The target was a bacterial GIY-YIG domain-containing protein.

Target sequence: MYKVYILVSQKDGSLYTGVTEDLIERLKAHNSGSSKYSSSKRPFKIAWYCVFKDKLKALQFEKYLKQGSGFAFARKHLI

Starting nanobody, numbered sequentially along the chain: QVQLVESGGGLVQAGGSLRLSCAASGFTFSGHQMGWYRQAPGKQRELVAAIFALDITDYADFVEGRFTISRGNAKNTVYLQMNSLSVEDTAVYYCATPVVTRKNEPIEYWGQGTQVTVSS

Backbone model:
């Protein structure tokens, strides 16, 4: 099962979109500083997530959410 | 309080059809995924179908085009149309929705389930 998720930074309100098989572990990694990319924005909370069976569909949806139209959609309807 | 109520299960002969319904209350359905899962005796619960915002759908491989998930006009109802049923489809069918709790925990709310029994 593949989880597409959006995190919200508690420092500046910025959003991070990703895909994982273990959302709890991935959140801990973002918050512990294990992810160098996100360390300056810790801590994060989960704003929204969904679950896919099909990995390709999960990756396609993540890609959509990272684009301008998908980002606007997420802000209006998901979070 | 979130509640999910399944209906439409029953006994059907192989090759037959059933339509399951899931009614949701206690939350706003907009933006939330709804899914159908099943559990056969002695097996783990497994995804059957899911529907997302924009009516994007995802199906388990074993569905093979036989089932269709859809939203009702009532907005808080989801259907599973099940065609060409076989004995292997015998299970309790649950609807579920993933949410984030007040404690920032990802969790799925589950219905009580509805029994589907397919006789040969």
């Amino acid at each position: 099962m593949y989880k597409v998720y959006i995190l919200v930074s508690q420092k500046d309100g910025s959003l991070y979109t990703g895909v994982t098989e273990d959302l709890i572990e991935r959140l801990k990694a973002h918050n512990s500083g294990s992810s160098k990319y996100s360390s300056s924005k810790r801590p994060f909370k989960i704003a929204w997530y969904c679950v896919f069976k099909d990995k390709l569909k999960a990756l396609q949806f993540e890609k959509y959410l990272k684009q301008g139209s998908g980002f606007a959609f997420a802000r209006k309807h998901l979070i | 309080q979130v509640q999910l109520v399944e209906s439409g299960g029953g006994l059907v002969q192989a090759g037959g059809s059933l339509r399951l319904s899931c009614a949701a209350s206690g939350f706003t359905f907009s933006g939330h995924q709804m899914g159908w899962y099943r559990q056969a005796p002695g097996k783990q619960r497994e995804l059957v179908a899911a529907i997302f915002a924009l009516d994007i759908t995802d199906y388990a491989d074993f569905v093979e085009g036989r089932f269709t998930i859809s939203r009702g006009n009532a907005k808080n109802t989801v259907y599973l149309q099940m065609n060409s049923l076989s004995v292997e489809d015998t299970a309790v069918y649950y609807c579920a929705t993933p949410v984030v709790t007040r404690k920032n925990e990802p969790i799925e709310y589950w219905g009580q389930g509805t029994q589907v029994t397919v006789s040969s």

All structures and outcomes described here were computed, and none was measured in an experiment.

## Mutant 1: G31Y and T57D

In the starting nanobody, the first template, G31 in CDR1 and T57 in CDR2 made backbone hydrogen bonds to target W48 and K57, respectively. With G31Y and T57D, predicted binding weakened sharply. The mutant could not be placed reliably on the target, so neither the added bulk nor the added charge could be singled out.

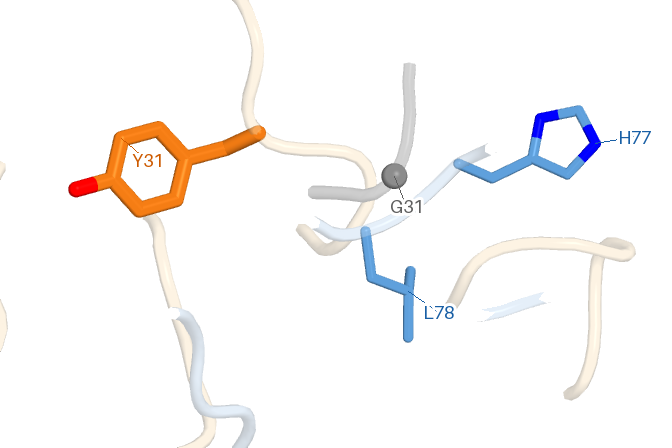
G31Y overlaid on the template's pose near target H77 and L78, with the old side chain gray, the new one orange and target residues blue. Each close-up shows one of several predicted models, with close polar atoms joined by dashes; only those that persist from model to model count as bonds in the text.

## Mutant 2: V100L and P106L

V100L and P106L altered CDR3, where both original residues lay against target I46 and Y49, and P106 also reached target L23 and I24. The template was predicted to remain by far the better binder. No dependable complex emerged, perhaps because one or both leucines fitted this hydrophobic patch poorly.

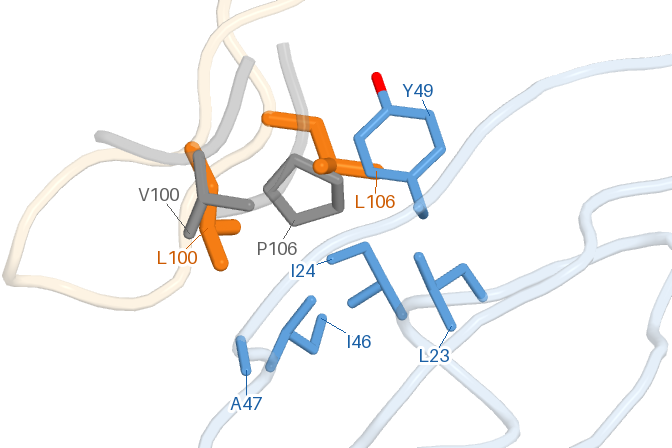
V100L and P106L beside target L23, I24, I46, A47 and Y49.

## Mutant 3: G31S and N104L

Binder G31 bonded to target W48, while N104 in CDR3 touched target K45 and hydrogen-bonded to the backbone of I46. When G31S and N104L were introduced, modelled binding declined steeply. The binding geometry was left uncertain, so contacts could not show which edit did the harm.

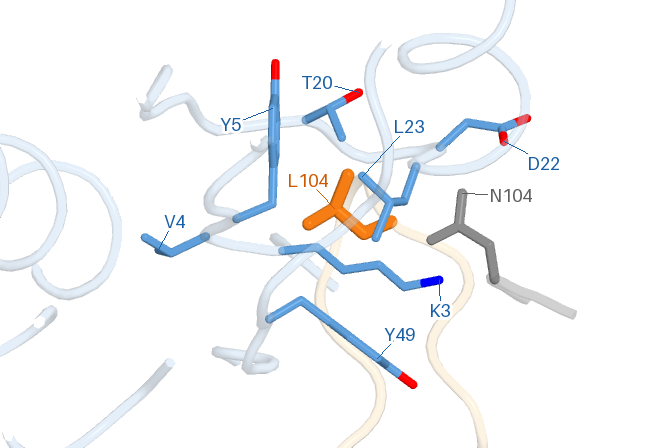
N104L overlaid on the template's pose, with target K3, Y5, L23 and Y49 among the residues drawn.

## Mutant 4: F52V and N104G

F52V shrank a CDR2 residue that rested on target C50 and the target's own F52, and N104G removed the side chain beside target K45 and I46. According to the prediction, this mutant bound better, and it became the template.

Binder V52 kept both contacts, whereas G104 only grazed target I46. Elsewhere, binder I56 gained contact with target F52, and binder V100 with target W48. Less bulk may have let the loops settle closer, although neither edit was tested alone.

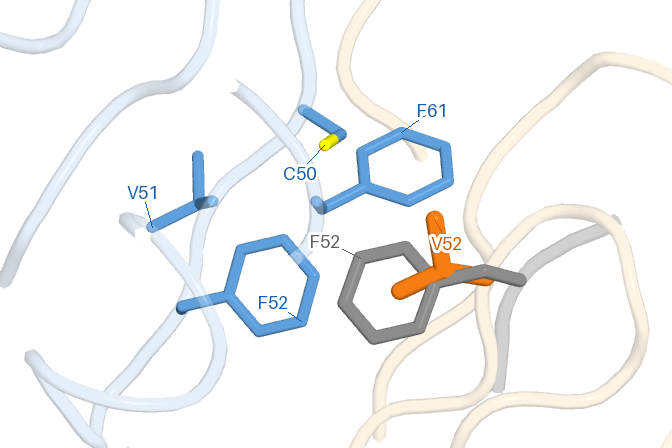
Binder edit F52V beside target C50, V51, F52 and F61.

## Mutant 5: G31H and G104P

G31H and G104P replaced two glycines, one bonded to target W48 and the other just brushing target I46. The expected effect was much weaker binding, and no credible complex was found. Glycine permits tight spacing and unusual backbone angles, which either loop may have needed.

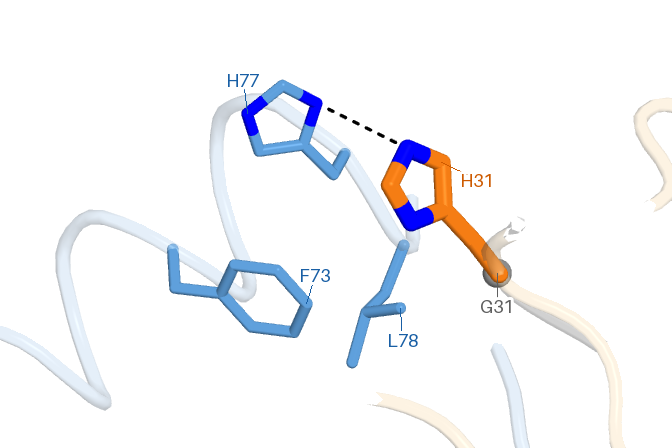
G31H near target F73, H77 and L78.

## Mutant 6: G31N and D58Y

G31N changed the partner of target W48 again, this time alongside D58Y in CDR2. Binder D58 lay against target F52 and K53 and hydrogen-bonded to the backbone of K53 and D54, despite the like charge on D54. The computed verdict was strongly detrimental.

Binder N31 now touched target H77, and Y58 met target F52 and K57, but the hydrogen bonds at both positions were gone. Binder L47 also lost target M1, and binder I56 lost target F52. The new packing probably could not make up for those losses.

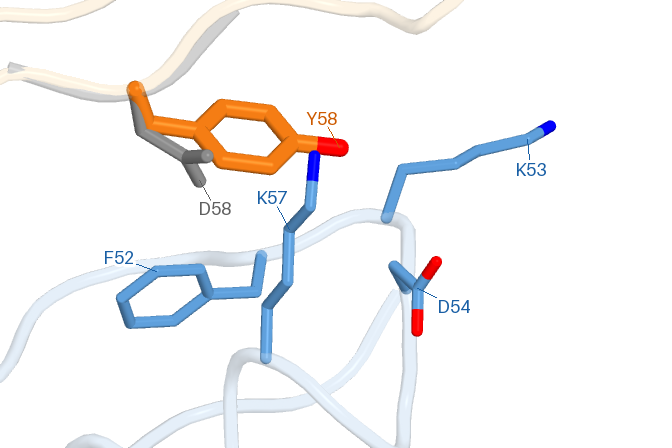
D58Y near target F52, K53, D54 and K57, with the template overlaid on the mutant's pose.

## Mutant 7: D58W and G104T

Binder D58 held the backbone of target K53 and D54, while G104 scarcely reached target I46. With D58W and G104T, predicted binding fell heavily, leaving no trustworthy structure. Losing the aspartate's hydrogen bonds was a plausible cause, though the threonine may have contributed.

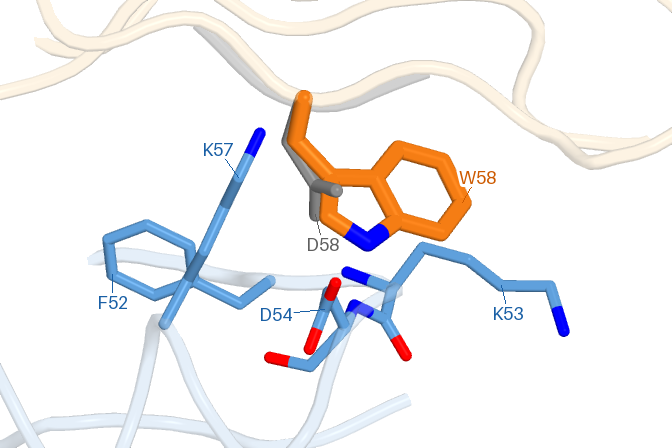
D58W overlaid on the template's pose near target F52, K53, D54 and K57.

## Mutant 8: D58R

D58R alone reversed the charge of the residue that bonded to the target backbone beside acidic D54. The template was expected to stay much the stronger binder. The mutant had no reliable placement, but the result suggested that accepting hydrogen bonds from the backbone, which an arginine side chain cannot do, mattered more than relieving charge repulsion.

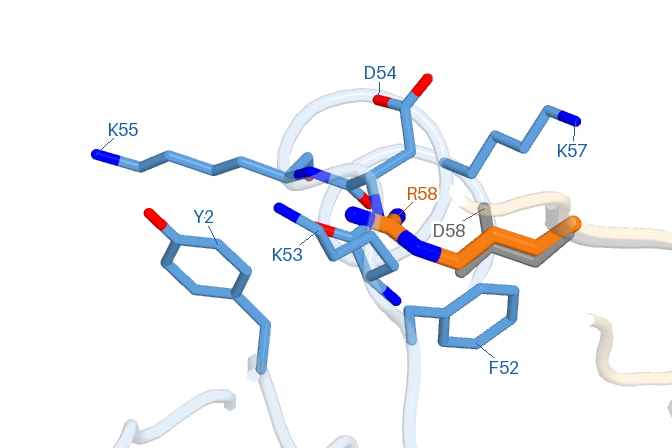
D58R overlaid on the template's pose near target F52, K53, D54, K55 and K57.

## Mutant 9: P106T

Binder P106 sat against target L23, I24, I46 and Y49. When P106T was introduced, computed binding dropped sharply. No convincing complex formed, possibly because threonine brought a polar hydroxyl to a largely hydrophobic surface.

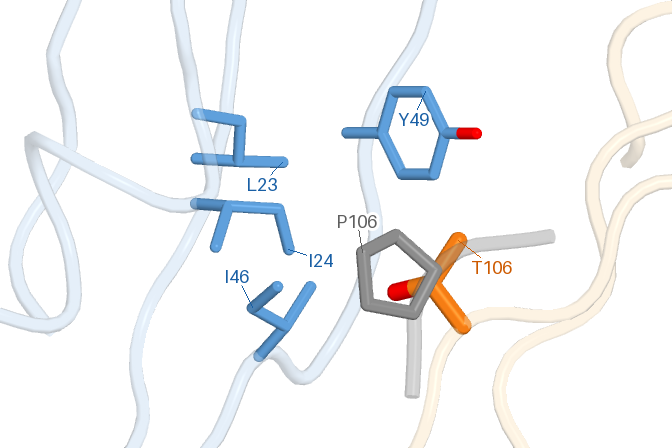
P106T beside target L23, I24, I46 and Y49.

## Mutant 10: G104R

G104R put a long, charged side chain where glycine had made only glancing contact with target I46. The prediction had this mutant binding far worse than the template, with no settled position on the target. Crowding, repulsion from target K45 or reduced loop flexibility could each have been responsible.

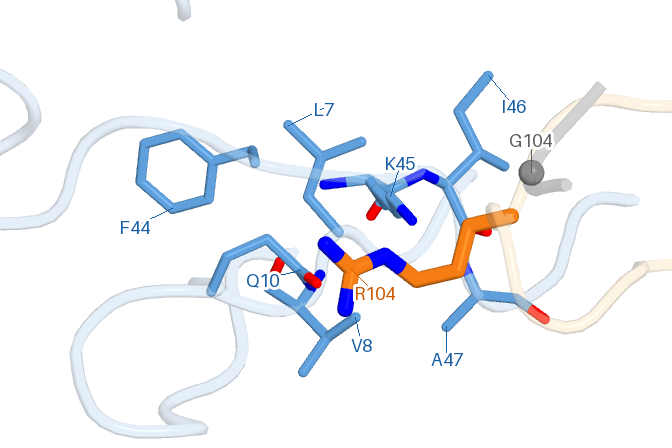
G104R overlaid on the template's pose, with target F44, K45, I46 and A47 among the residues drawn.

## Mutant 11: I56L and E108P

I56L changed a CDR2 residue lying on target F52 and F61, and E108P changed a CDR3 residue that skimmed target Y49. Binding was predicted to be about unchanged, and the template was kept.

Both new residues retained those contacts, as seemed reasonable for a conservative swap and a peripheral edit. However, binder G31 lost its bond to target W48, and binder L47 and L54 lost target K53 and F73, respectively. The contacts did not explain why this cost so little.

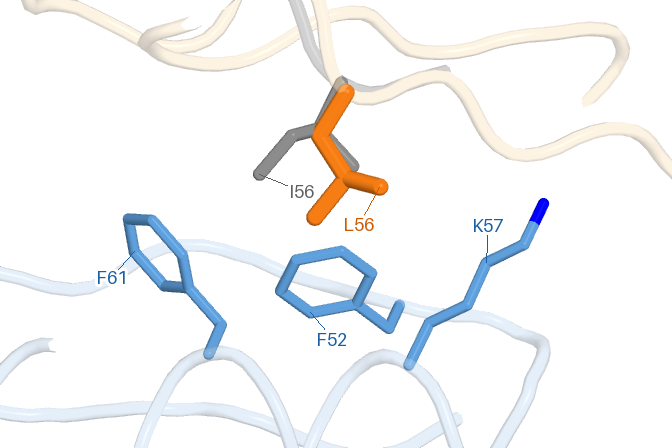
I56L beside target F52, K57 and F61.

## Mutant 12: V100L and P106F

V100L and P106F enlarged two residues that together covered target L23, I24, I46, W48 and Y49. The calculation judged the pair highly detrimental and gave no dependable structure. Overfilling the patch was one possibility, but V100L, shared with mutant 2, could also have accounted for both results.

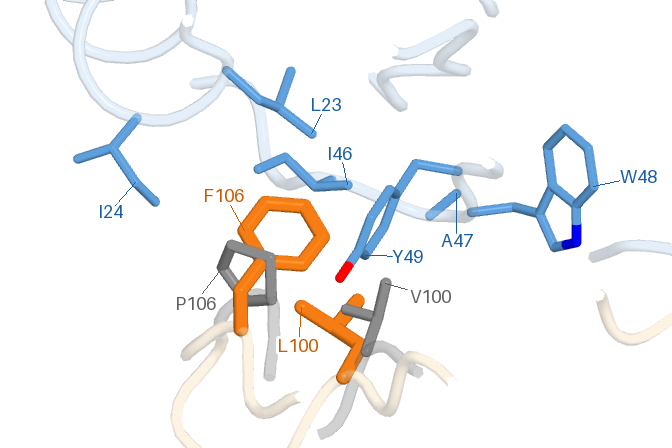
V100L and P106F beside target L23, I24, I46, W48 and Y49.

## Mutant 13: A53P

Binder A53 in CDR2 touched only target F73. With A53P, predicted binding improved, and this mutant became the template.

The proline reached target W48 and L78 as well as F73. Binder framework residue D61 gained a salt bridge to target K53, while binder L47 lost that lysine and binder I56 lost target F52. The compact ring probably filled a hydrophobic recess more fully, and it may also have stiffened the loop.

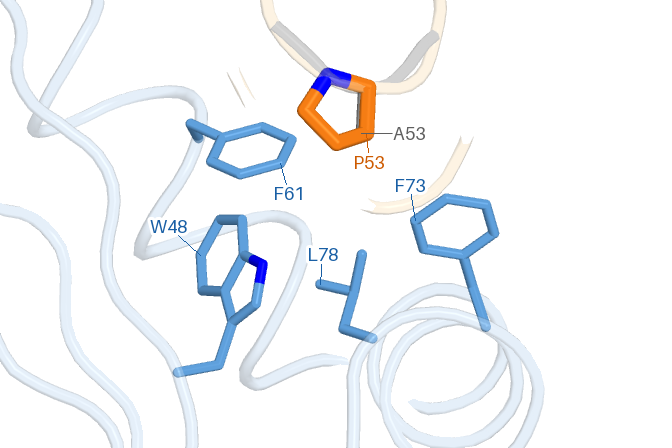
A53P beside target W48, F61, F73 and L78.

## Mutant 14: P53F and P98M

P53F replaced the proline nestled against target W48, F73 and L78, and P98M replaced a CDR3 proline resting on target Y49. The template was predicted to bind far better than this mutant, which could not be positioned with confidence. Either larger side chain might have clashed, or either loop might have lost a useful shape.

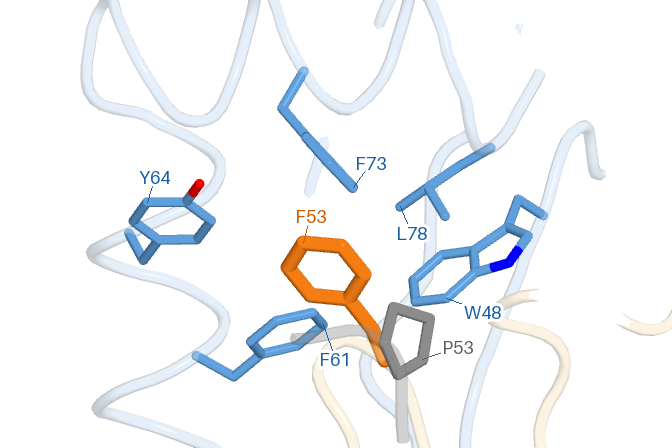
P53F near target W48, F61, Y64, F73 and L78.

## Mutant 15: P106I

Binder P106 still spanned target L23, I24, I46 and Y49. When P106I was introduced, modelled binding held roughly steady, and the edit was not carried forward.

Isoleucine kept only target Y49. Binder I56 regained target F52 and binder R102 made a backbone hydrogen bond to target K45, while binder L47 lost target M1 and binder D58 eased away from target F52 and the charge of D54. Gains and losses apparently balanced, so proline was not indispensable in this template.

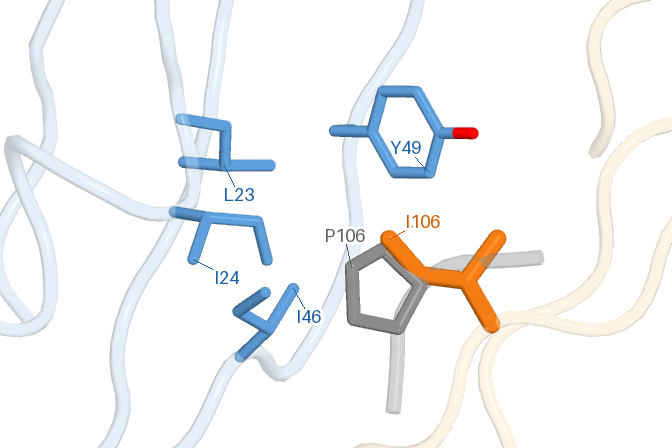
P106I beside target L23, I24, I46 and Y49.

## Mutant 16: V99L and I107D

V99L and I107D altered CDR3, where V99 lightly brushed target Y49 and I107 made a backbone hydrogen bond to it. By the prediction, this mutant bound better than the template and took its place.

Both interactions persisted, and the only contact change was that binder V100 lost target A47. The contacts therefore did not explain the gain, and neither edit could be credited alone.

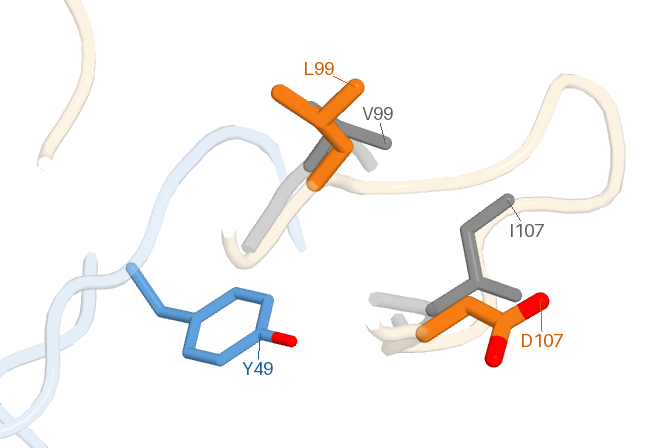
V99L and I107D beside target Y49.

## Mutant 17: Q33E and D107I

Q33E changed a CDR1 residue that lay against target C50 and V51 and hydrogen-bonded to the V51 backbone, while D107I restored isoleucine at the position bonded to target Y49. The pair was expected to weaken binding greatly, and it yielded no reliable complex.

Because earlier templates had accommodated I107, suspicion fell on the glutamate, which added charge and lacked glutamine's hydrogen-bond donor. That edit was not tested separately, however.

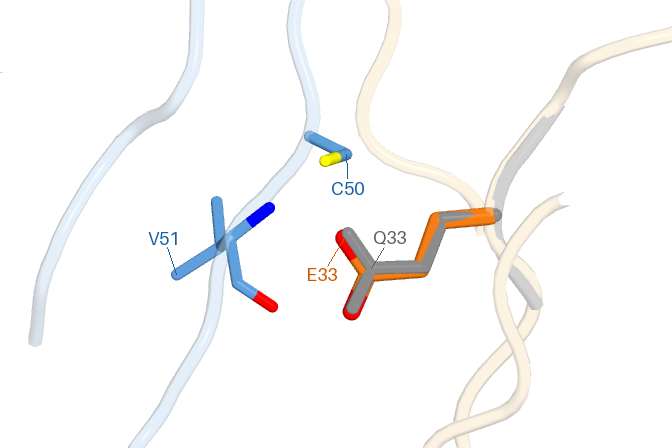
Q33E overlaid on the template's pose beside target C50 and V51.

## Mutant 18: V52A

V52A trimmed the binder valine that touched target C50 and F52. The computed verdict was unfavorable, and the template stayed. Alanine kept target F52 but lost C50, suggesting that it was too short to cover both.

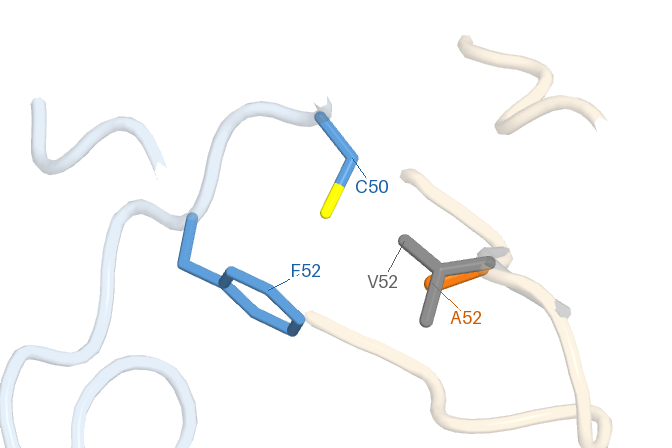
V52A beside target C50 and F52.

## The final design and what the target favored

Mutant 16 was the best overall, carrying F52V, A53P, V99L, N104G and I107D. It was predicted to bind far better than the start, with moderate confidence in its modelled interface.

Final sequence: QVQLVESGGGLVQAGGSLRLSCAASGFTFSGHQMGWYRQAPGKQRELVAAIVPLDITDYADFVEGRFTISRGNAKNTVYLQMNSLSVEDTAVYYCATPLVTRKGEPDEYWGQGTQVTVSS

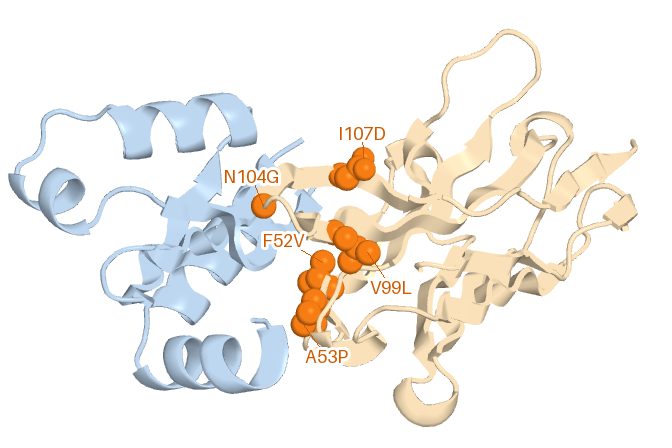
The whole final complex, with the target pale blue, the binder pale orange and side chains that differ from the start as orange spheres.

The predictions favored compact nonpolar side chains against the target's hydrophobic surfaces. In CDR2, V52 covered target C50 and F52, P53 fitted against target W48, F73 and L78, and L54 and I56 met the aromatics of the target's helices. In CDR3, P98, V100 and P106 gathered around target Y49, with isoleucine tolerated at 106. Glycine at 104 and the pairing of L99 with D107 were favored too, though only as parts of combined edits.

Hydrogen bonds appeared to hold this packing in register. The favored designs kept the binder's backbone bonds at 31, 57 and 107, along with Q33 and D58, whose side chains engaged the target backbone. The clearest things to avoid, each tested alone, were arginine at binder position 58 or 104, threonine at 106 and, less severely, alanine at 52. On the weaker evidence of paired edits, the predictions also discouraged replacing G31, putting a negative charge at 33 or 57, and adding large side chains at 53, 58, 98 or 100.